The starting design was a helical minibinder set against a cyclase from Myxococcota, whose sequence here may cover only one domain.

Target: MTTVEYRSRYDATPEALFSFHERPGALEALTPPWEQVRVVSREGRGIEAGARVVIETRVGPAWLRWTAVHTRYVAGVEFVDRAESGPFRSWEHLHRVEADPAGGAWLIDRVEYELPLDALARPLVGRWVRAKLDRMFAWRHQATARELGCRVLLALPPRSS

Starting binder: NREERIRRLKKEYEALKQLINLMSIVLYDLIEELIEIIEDEDGDDEEIEEIIEELIETMKAILKYQILLKKVIKEIKKELKKR

Folding the sequences together gives this model.
């Protein structure tokens, strides 16, 4: 089990930061340009608990399928998705927004994952997986600012536990 | 007991398949990175060598786990044929 957390502070209200993730098209807006992603199906409403999305990501000549299920939703505060299927043995992603006492708001992405055959896989690909996630979430945090028309005031280094 | 062995072998098959899939993602990502560096006028020979080494290690690991997957498939077939 690996846990990694990405935190960025924005000059935006917590409400604006959270509601961006509720927009139709947020998934597409947060997809990095080096990823080819297509949505195969959607069930339920947006990011609410029970909502389900099947996506495929391109891997060379093939497409790799992920199924994600939203398992927790607290309006204005947080939501969680979990991989029902995909290339990881397990995957859980918390999205959380917190007001900063000095103004603005934090976007917090916390990912908990296990690699398939984790003890064997970690020395082989663990560093690559981590570098890929770090790059993706750094891009996503900047893309969020662009979509909101605001700035990232501070991006903390990724934290592992 | 036979059914339990088959169940364990099928779980191992699925786990190996997931691992090979993940490592294939890594392999194709390294290939794309290598192409970008070669096409970049500022490409660094040491950087290219590092990526090639990672490609080789990834391919070796994929082969290793494909061979293991083949053995697991053989064991499942063997258990299914027992009477």
């Amino acid at each position: 089990m690996t846990t990694v957390e990405y935190r960025s502070r924005y000059d935006a209200t917590p409400e604006a930061l959270f509601s961006f993730h509720e927009r139709p098209g947020a998934l597409e807006a947060l997809t990095p340009p080096w990823e080819q992603v297509r949505v195969v199906s959607r069930e339920g409403r947006g990011i609410e608990a029970g909502a389900r999305v099947v996506i495929e990501t391109r891997v060379g000549p093939a497409w790799l399928r992920w199924t994600a299920v939203h398992t927790r939703y607290v309006a204005g505060v947080e939501f969680v998705d979990r991989a029902e299927s995909g290339p990881f043995r397990s995957w859980e992603h918390l999205h959380r927004v917190e007001a900063d006492p000095a103004g603005g708001a934090w976007l917090i992405d916390r990912v908990e994952y296990e690699l398939p055959l984790d003890a064997l896989a970690r020395p082989l690909v663990g560093r690559w997986v981590r570098a890929k996630l770090d790059r993706m979430f750094a891009w996503r945090h900047q893309a969020t600012a662009r979509e909101l028309g605001c700035r990232v005031l501070l991006a903390l280094p990724p934290r592992s536990s | 007991n036979r059914e339990e062995r088959i169940r364990r072998l099928k779980k191992e098959y699925e786990a190996l398949k997931q691992l090979i899939n993940l490592m294939s993602i890594v392999l194709y990502d390294l290939i794309e990175e290598l192409i970008e560096i070669i096409e970049d006028e500022d490409g660094d020979d040491e950087e290219i060598e590092e990526i090639i080494e990672e490609l080789i290690e990834t391919m070796k690991a994929i082969l290793k786990y494909q061979i293991l997957l083949k053995k697991v498939i053989k064991e499942i077939k063997k258990e299914l044929k027992k009477r």

All structures and effects described here came from computation, and none was confirmed by experiment.

The binder's first helix made most of the interface. At one end, its A15, L16 and L19 gathered around target L117, while its Q18 hydrogen-bonded to the backbone of target loop residues G86 and F88. In the middle, binder N21, L22, I25 and V26 covered a largely hydrophobic surface that included target L64, V125 and W128. Farther along, binder Y28 lay against target V59, G60 and P61, and binder D29 engaged target W128 and K132. From the second helix, binder A61 and Y65 reached target L124.

Each mutant was made from the best design so far, which I call the parent. All edits were in the binder.

## Mutant 1: N21S and D29E

Predicted binding strength for the N21S and D29E mutant was far lower than for the parent. Binder N21 had rested against target L64, while D29 had formed a hydrogen bond with target W128 and a salt bridge with K132. Serine shortened one side chain and glutamate lengthened the other. The mutant could not be placed reliably on the target, and this pair alone did not show which edit was responsible.

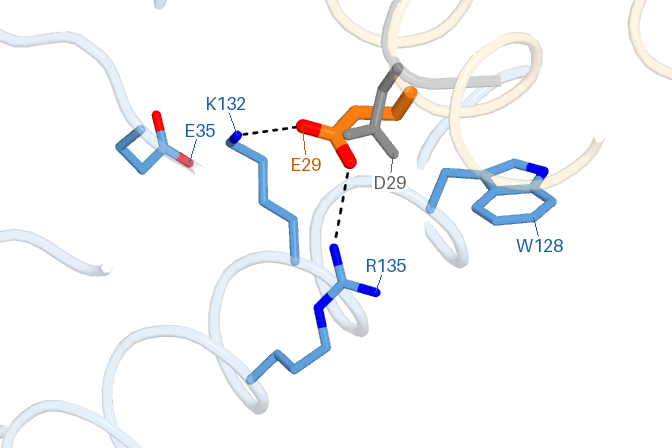
D29E near target E35, W128, K132 and R135, with the old side chain in gray, the new one in orange and target residues in blue. Only one of the repeated predictions is pictured each time, with dashes for its possible hydrogen bonds; the description keeps to bonds found in a majority of the models.

## Mutant 2: D29E

As far as predicted binding went, D29E by itself was strongly detrimental. The complex again had no dependable arrangement, so this edit was sufficient for a loss like the previous one, and the effect of N21S remained unknown. Glutamate keeps the charge but adds a methylene. I would infer that aspartate's shorter reach suited the geometry of target W128 and K132.

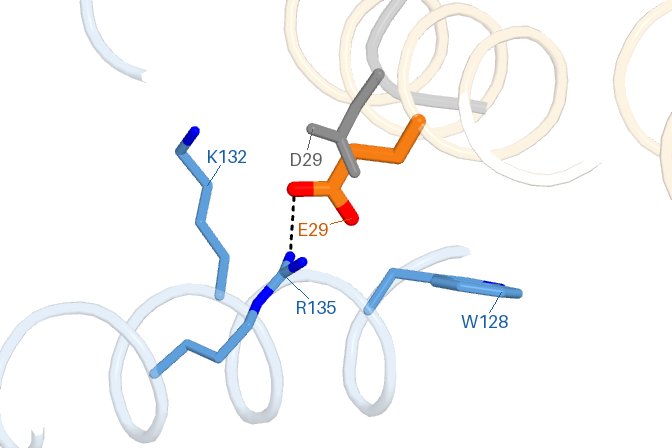
D29E with target W128, K132 and R135.

## Mutant 3: V26A and Y28D

With V26A and Y28D, predicted binding went down sharply. Binder V26 had touched target V125 and W128, and Y28 had covered target V59, G60 and P61. Both edits removed nonpolar surface, and aspartate also brought a charge to a position facing an uncharged patch. Either could have mattered, and the placement was too uncertain to separate them.

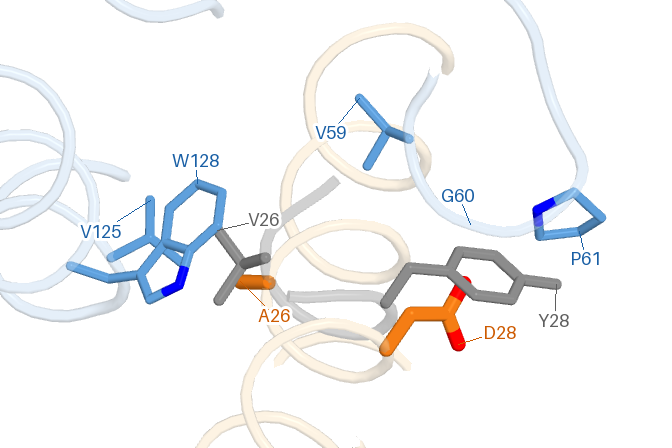
Y28D and V26A with target V59, G60, P61, V125 and W128.

## Mutant 4: L19M and Y65T

Carrying L19M and Y65T, the binder was predicted to be severely impaired relative to the parent. Binder L19 had nestled among target P116, L117 and A121, while Y65 on the second helix had leaned on target L124. Methionine changed the shape of the first side chain, and threonine gave up the ring and reach of the second. No trustworthy binding mode emerged to apportion the loss.

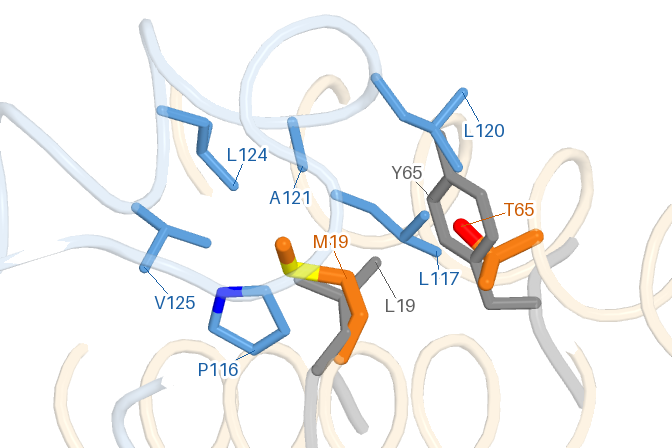
L19M and Y65T with target P116, L117, L120, A121, L124 and V125.

## Mutant 5: L19M

When it came to L19M alone, predicted binding got much worse. The binder's position was again unresolved, so the preceding loss had not required Y65T. Methionine is hydrophobic and close to leucine in size, but unbranched and more flexible. The space among target P116, L117 and A121 probably favored leucine's particular shape.

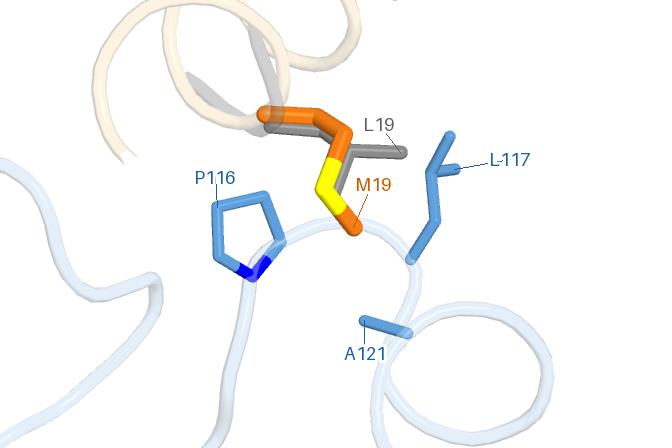
L19M with target P116, L117 and A121.

## Mutant 6: L19W

Binding for the L19W mutant was computed to be far weaker than for the parent. Tryptophan offered much more hydrophobic surface, but its rigid rings may have been too large for leucine's place beside target P116, L117 and A121. The new contacts could not be trusted. Together with methionine, this suggested that fit mattered more at binder position 19 than hydrophobicity alone.

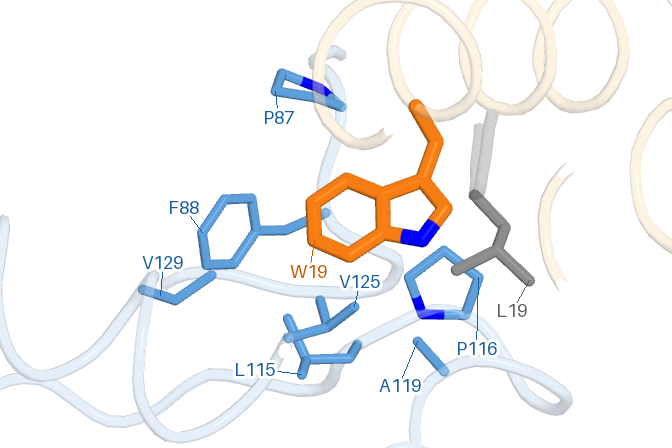
L19W with target P87, F88, L115, P116, A119, V125 and V129.

## Mutant 7: N21E and L22I

For modelled binding, the combination of N21E and L22I was very unfavorable. Binder L22 had sat centrally against target L115, P116, V125 and V129, and isoleucine moved its branch point closer to the backbone. Glutamate added a charge where binder N21 had met target L64. Poor packing and an awkward charge were both plausible causes, but the complex was ill-defined and neither edit was tested alone.

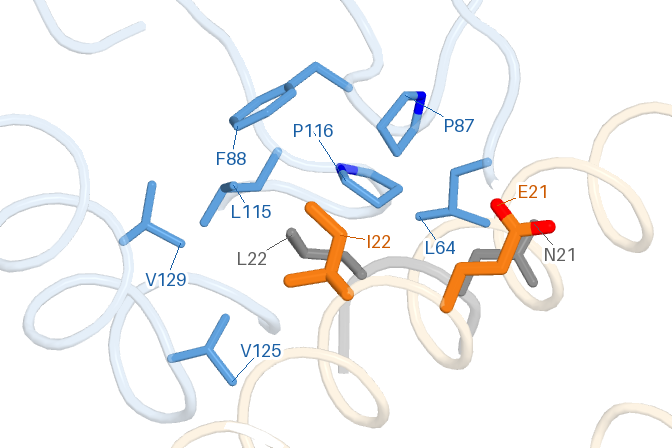
L22I and N21E with target L64, P87, F88, L115, P116, V125 and V129.

## Mutant 8: N21P and S24A

With N21P and S24A, expected binding fell steeply. Binder S24 had only grazed target V59, and alanine is usually comfortable in a helix. Proline, replacing the asparagine beside target L64, lacks a backbone amide hydrogen and tends to distort helices. That made it my stronger suspect, though the edits were not separated and no reliable placement was found.

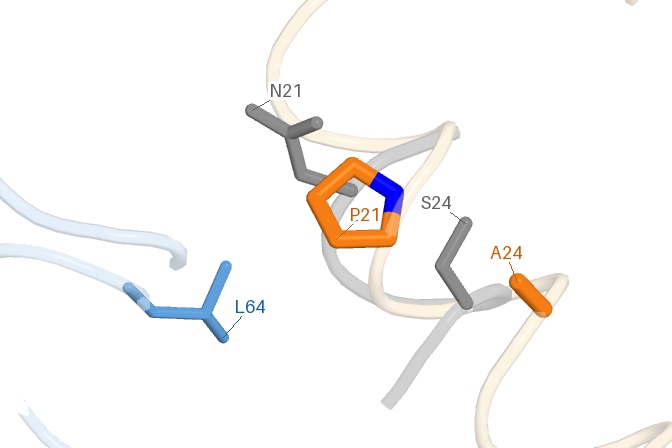
N21P and S24A with target L64.

## Mutant 9: Y28F

Carrying Y28F, the binder was essentially unchanged in predicted binding. Phenylalanine covered target V59, G60 and P61 just as tyrosine had, suggesting that the ring made the useful contact and the hydroxyl was dispensable. Elsewhere, binder L22 lost touch with target V129 at no evident cost. The edit was not kept.

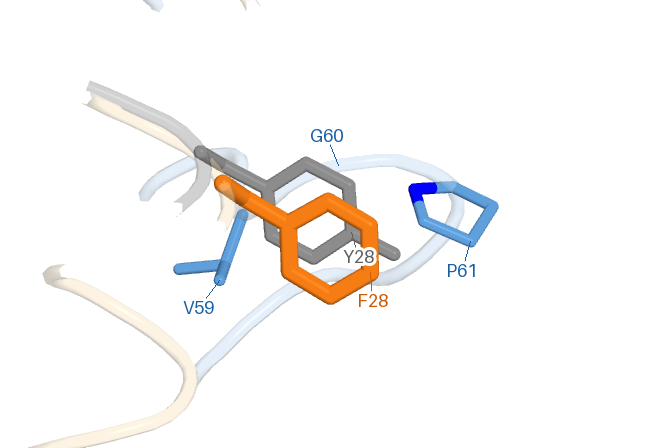
Y28F with target V59, G60 and P61.

## Mutant 10: Y28E and Y65W

Turning to Y28E and Y65W, predicted binding became far worse. Glutamate replaced the ring that had faced target V59, G60 and P61, while tryptophan enlarged the one beside target L124. The mutant had no well-defined seat on the target. Both acidic replacements of binder Y28 had now accompanied large losses, consistent with a preference for a ring, but each had come with a second edit.

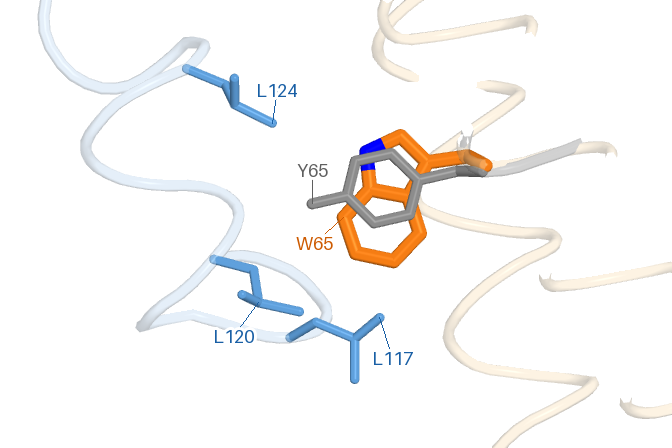
Y65W with target L117, L120 and L124, shown with the mutant laid onto the earlier design's pose.

## Mutant 11: V26I

Predicted binding strength for the V26I mutant was well below the parent's. Isoleucine added just one carbon to the valine that had touched target V125 and W128, yet the binder could no longer be positioned with any certainty. A bulkier branch close to the helix may have fitted poorly, although the contacts did not explain so large an effect.

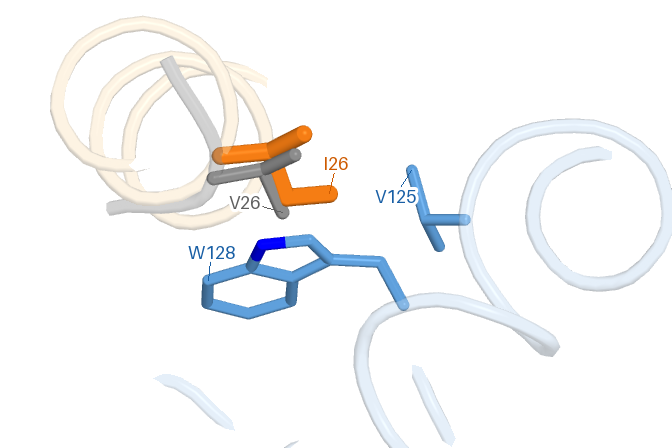
V26I with target V125 and W128.

## Mutant 12: A61L

As far as binding the target went, A61L was predicted to be highly detrimental. Binder A61 had already reached target L124 with only a methyl group, so there may have been little room for leucine between the second helix and the target. Crowding remained an inference, since the mutant gave no credible complex to inspect.

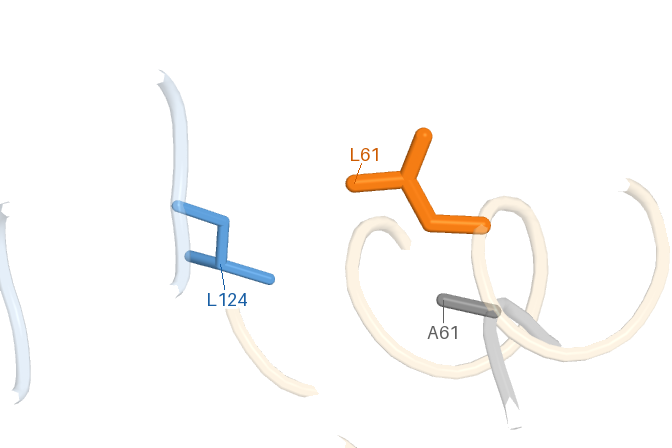
A61L with target L124.

## Mutant 13: V26K

With V26K, predicted binding went up greatly. Valine had touched target V125 and W128. Lysine gave up V125, stayed against W128 and gained a hydrogen bond to the backbone of target L124. Its slender chain could presumably lie along the tryptophan while delivering an amino group to a backbone carbonyl, which valine, alanine and isoleucine side chains cannot do.

Elsewhere, binder Q18 and L22 gained contact with target P87, and L22 also reached F88, suggesting that the helix had settled a little differently. This mutant became the parent.

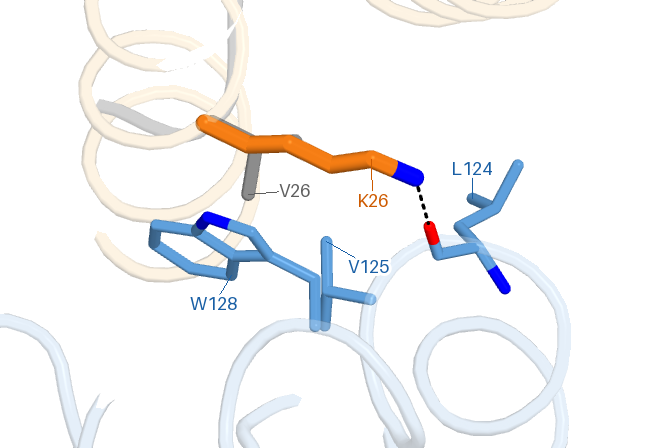
V26K with target L124, V125 and W128.

## Mutant 14: A15E and I25M

Carrying A15E and I25M, the binder improved on the V26K parent in predicted binding. Binder A15 had simply touched target L117. Glutamate kept that contact, reached P116, formed a salt bridge with target R89 and hydrogen-bonded to the L117 backbone. Binder M25 met the same target residues as isoleucine had in the parent: V59, L64 and W128.

The new polar interactions offered the more obvious explanation, but methionine might also have fitted better, and neither edit was isolated. Both were carried forward with V26K.

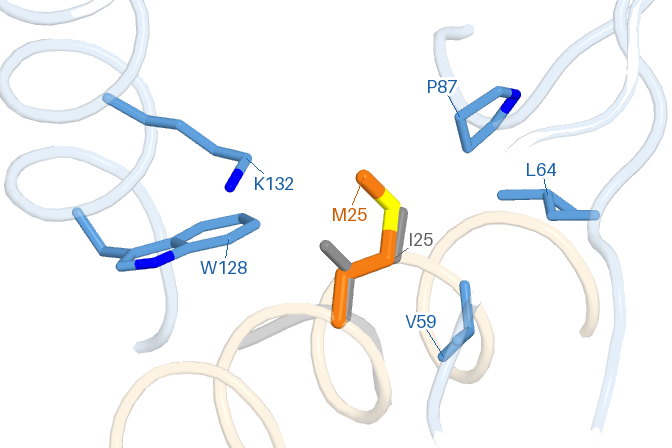
I25M with target V59, L64, P87, W128 and K132.

## Mutant 15: Q18E

When it came to Q18E, predicted binding got worse. Glutamate still touched target P87 and P116 but lost glutamine's hydrogen bonding to the backbone of G86 and F88. An amide can donate hydrogen bonds to backbone carbonyls and a carboxylate cannot, which probably accounted for the decline. Binder L22 also lost target F88 and V125, while binder M23 picked up V125. The parent was retained.

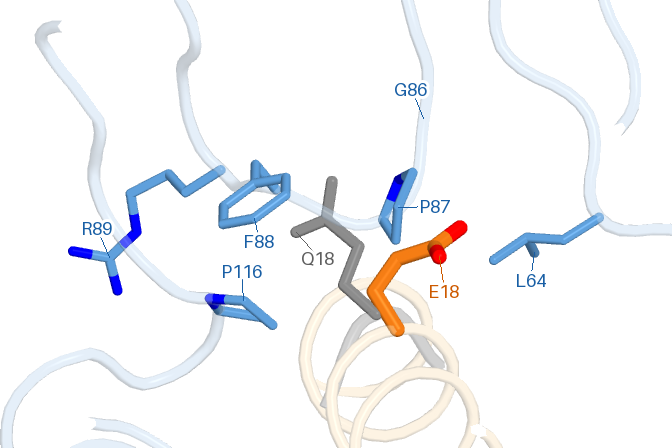
Q18E with target L64, G86, P87, F88, R89 and P116.

## Mutant 16: I48R

Predicted binding strength for the I48R mutant was about level with the parent's. Neither isoleucine nor arginine made a persistent target contact from this position on the binder's second helix, which probably explained the tolerance for such a different side chain. Binder Y65 lost its contact with target L124 without an apparent penalty. The edit was not kept.

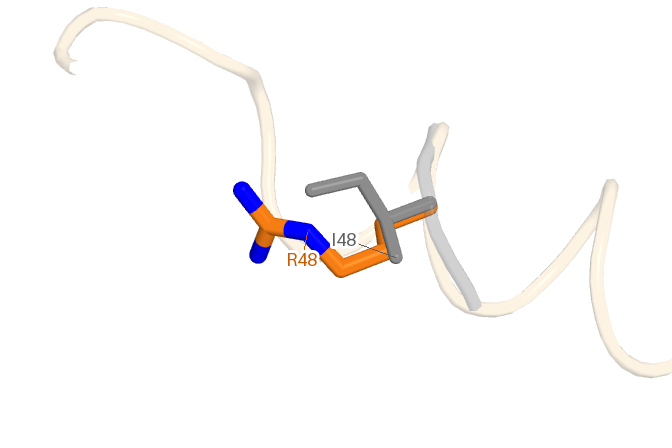
I48R, with no target residue close enough to be drawn.

## The resulting design and what the target favored

The best design was mutant 14, carrying A15E, I25M and V26K. It was predicted to bind far better than the start, with a confidently modelled interface.

Final binder: NREERIRRLKKEYEELKQLINLMSMKLYDLIEELIEIIEDEDGDDEEIEEIIEELIETMKAILKYQILLKKVIKEIKKELKKR

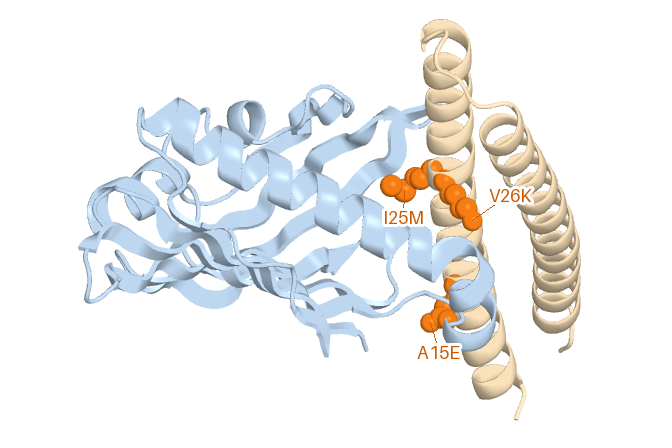
The whole final complex, with the target in pale blue, the binder in pale orange and side chains that differ from the start as orange spheres.

The predictions favored a closely fitted hydrophobic face on the binder's first helix. Leucine suited position 19, beside target L117 and A121, while binder L22 and M25 covered the neighboring nonpolar surface. Either tyrosine or phenylalanine served at position 28, over target V59, G60 and P61. On the second helix, small alanine was preferred to leucine at position 61, against target L124.

Around that face, the predictions favored polar side chains with the right reach and hydrogen-bonding ability: glutamine at 18 for the target's G86 and F88 backbone, lysine at 26 for its L124 backbone and W128, and aspartate at 29 for its W128 and K132. Glutamate at 15, paired with target R89, was favored in combination with M25.

They argued against extra hydrophobic bulk at binder positions 19, 26 and 61, and against the seemingly conservative swaps L19M, D29E and Q18E. Acids at 28 and proline within the contact helix also looked unfavorable, though those were seen only alongside other edits.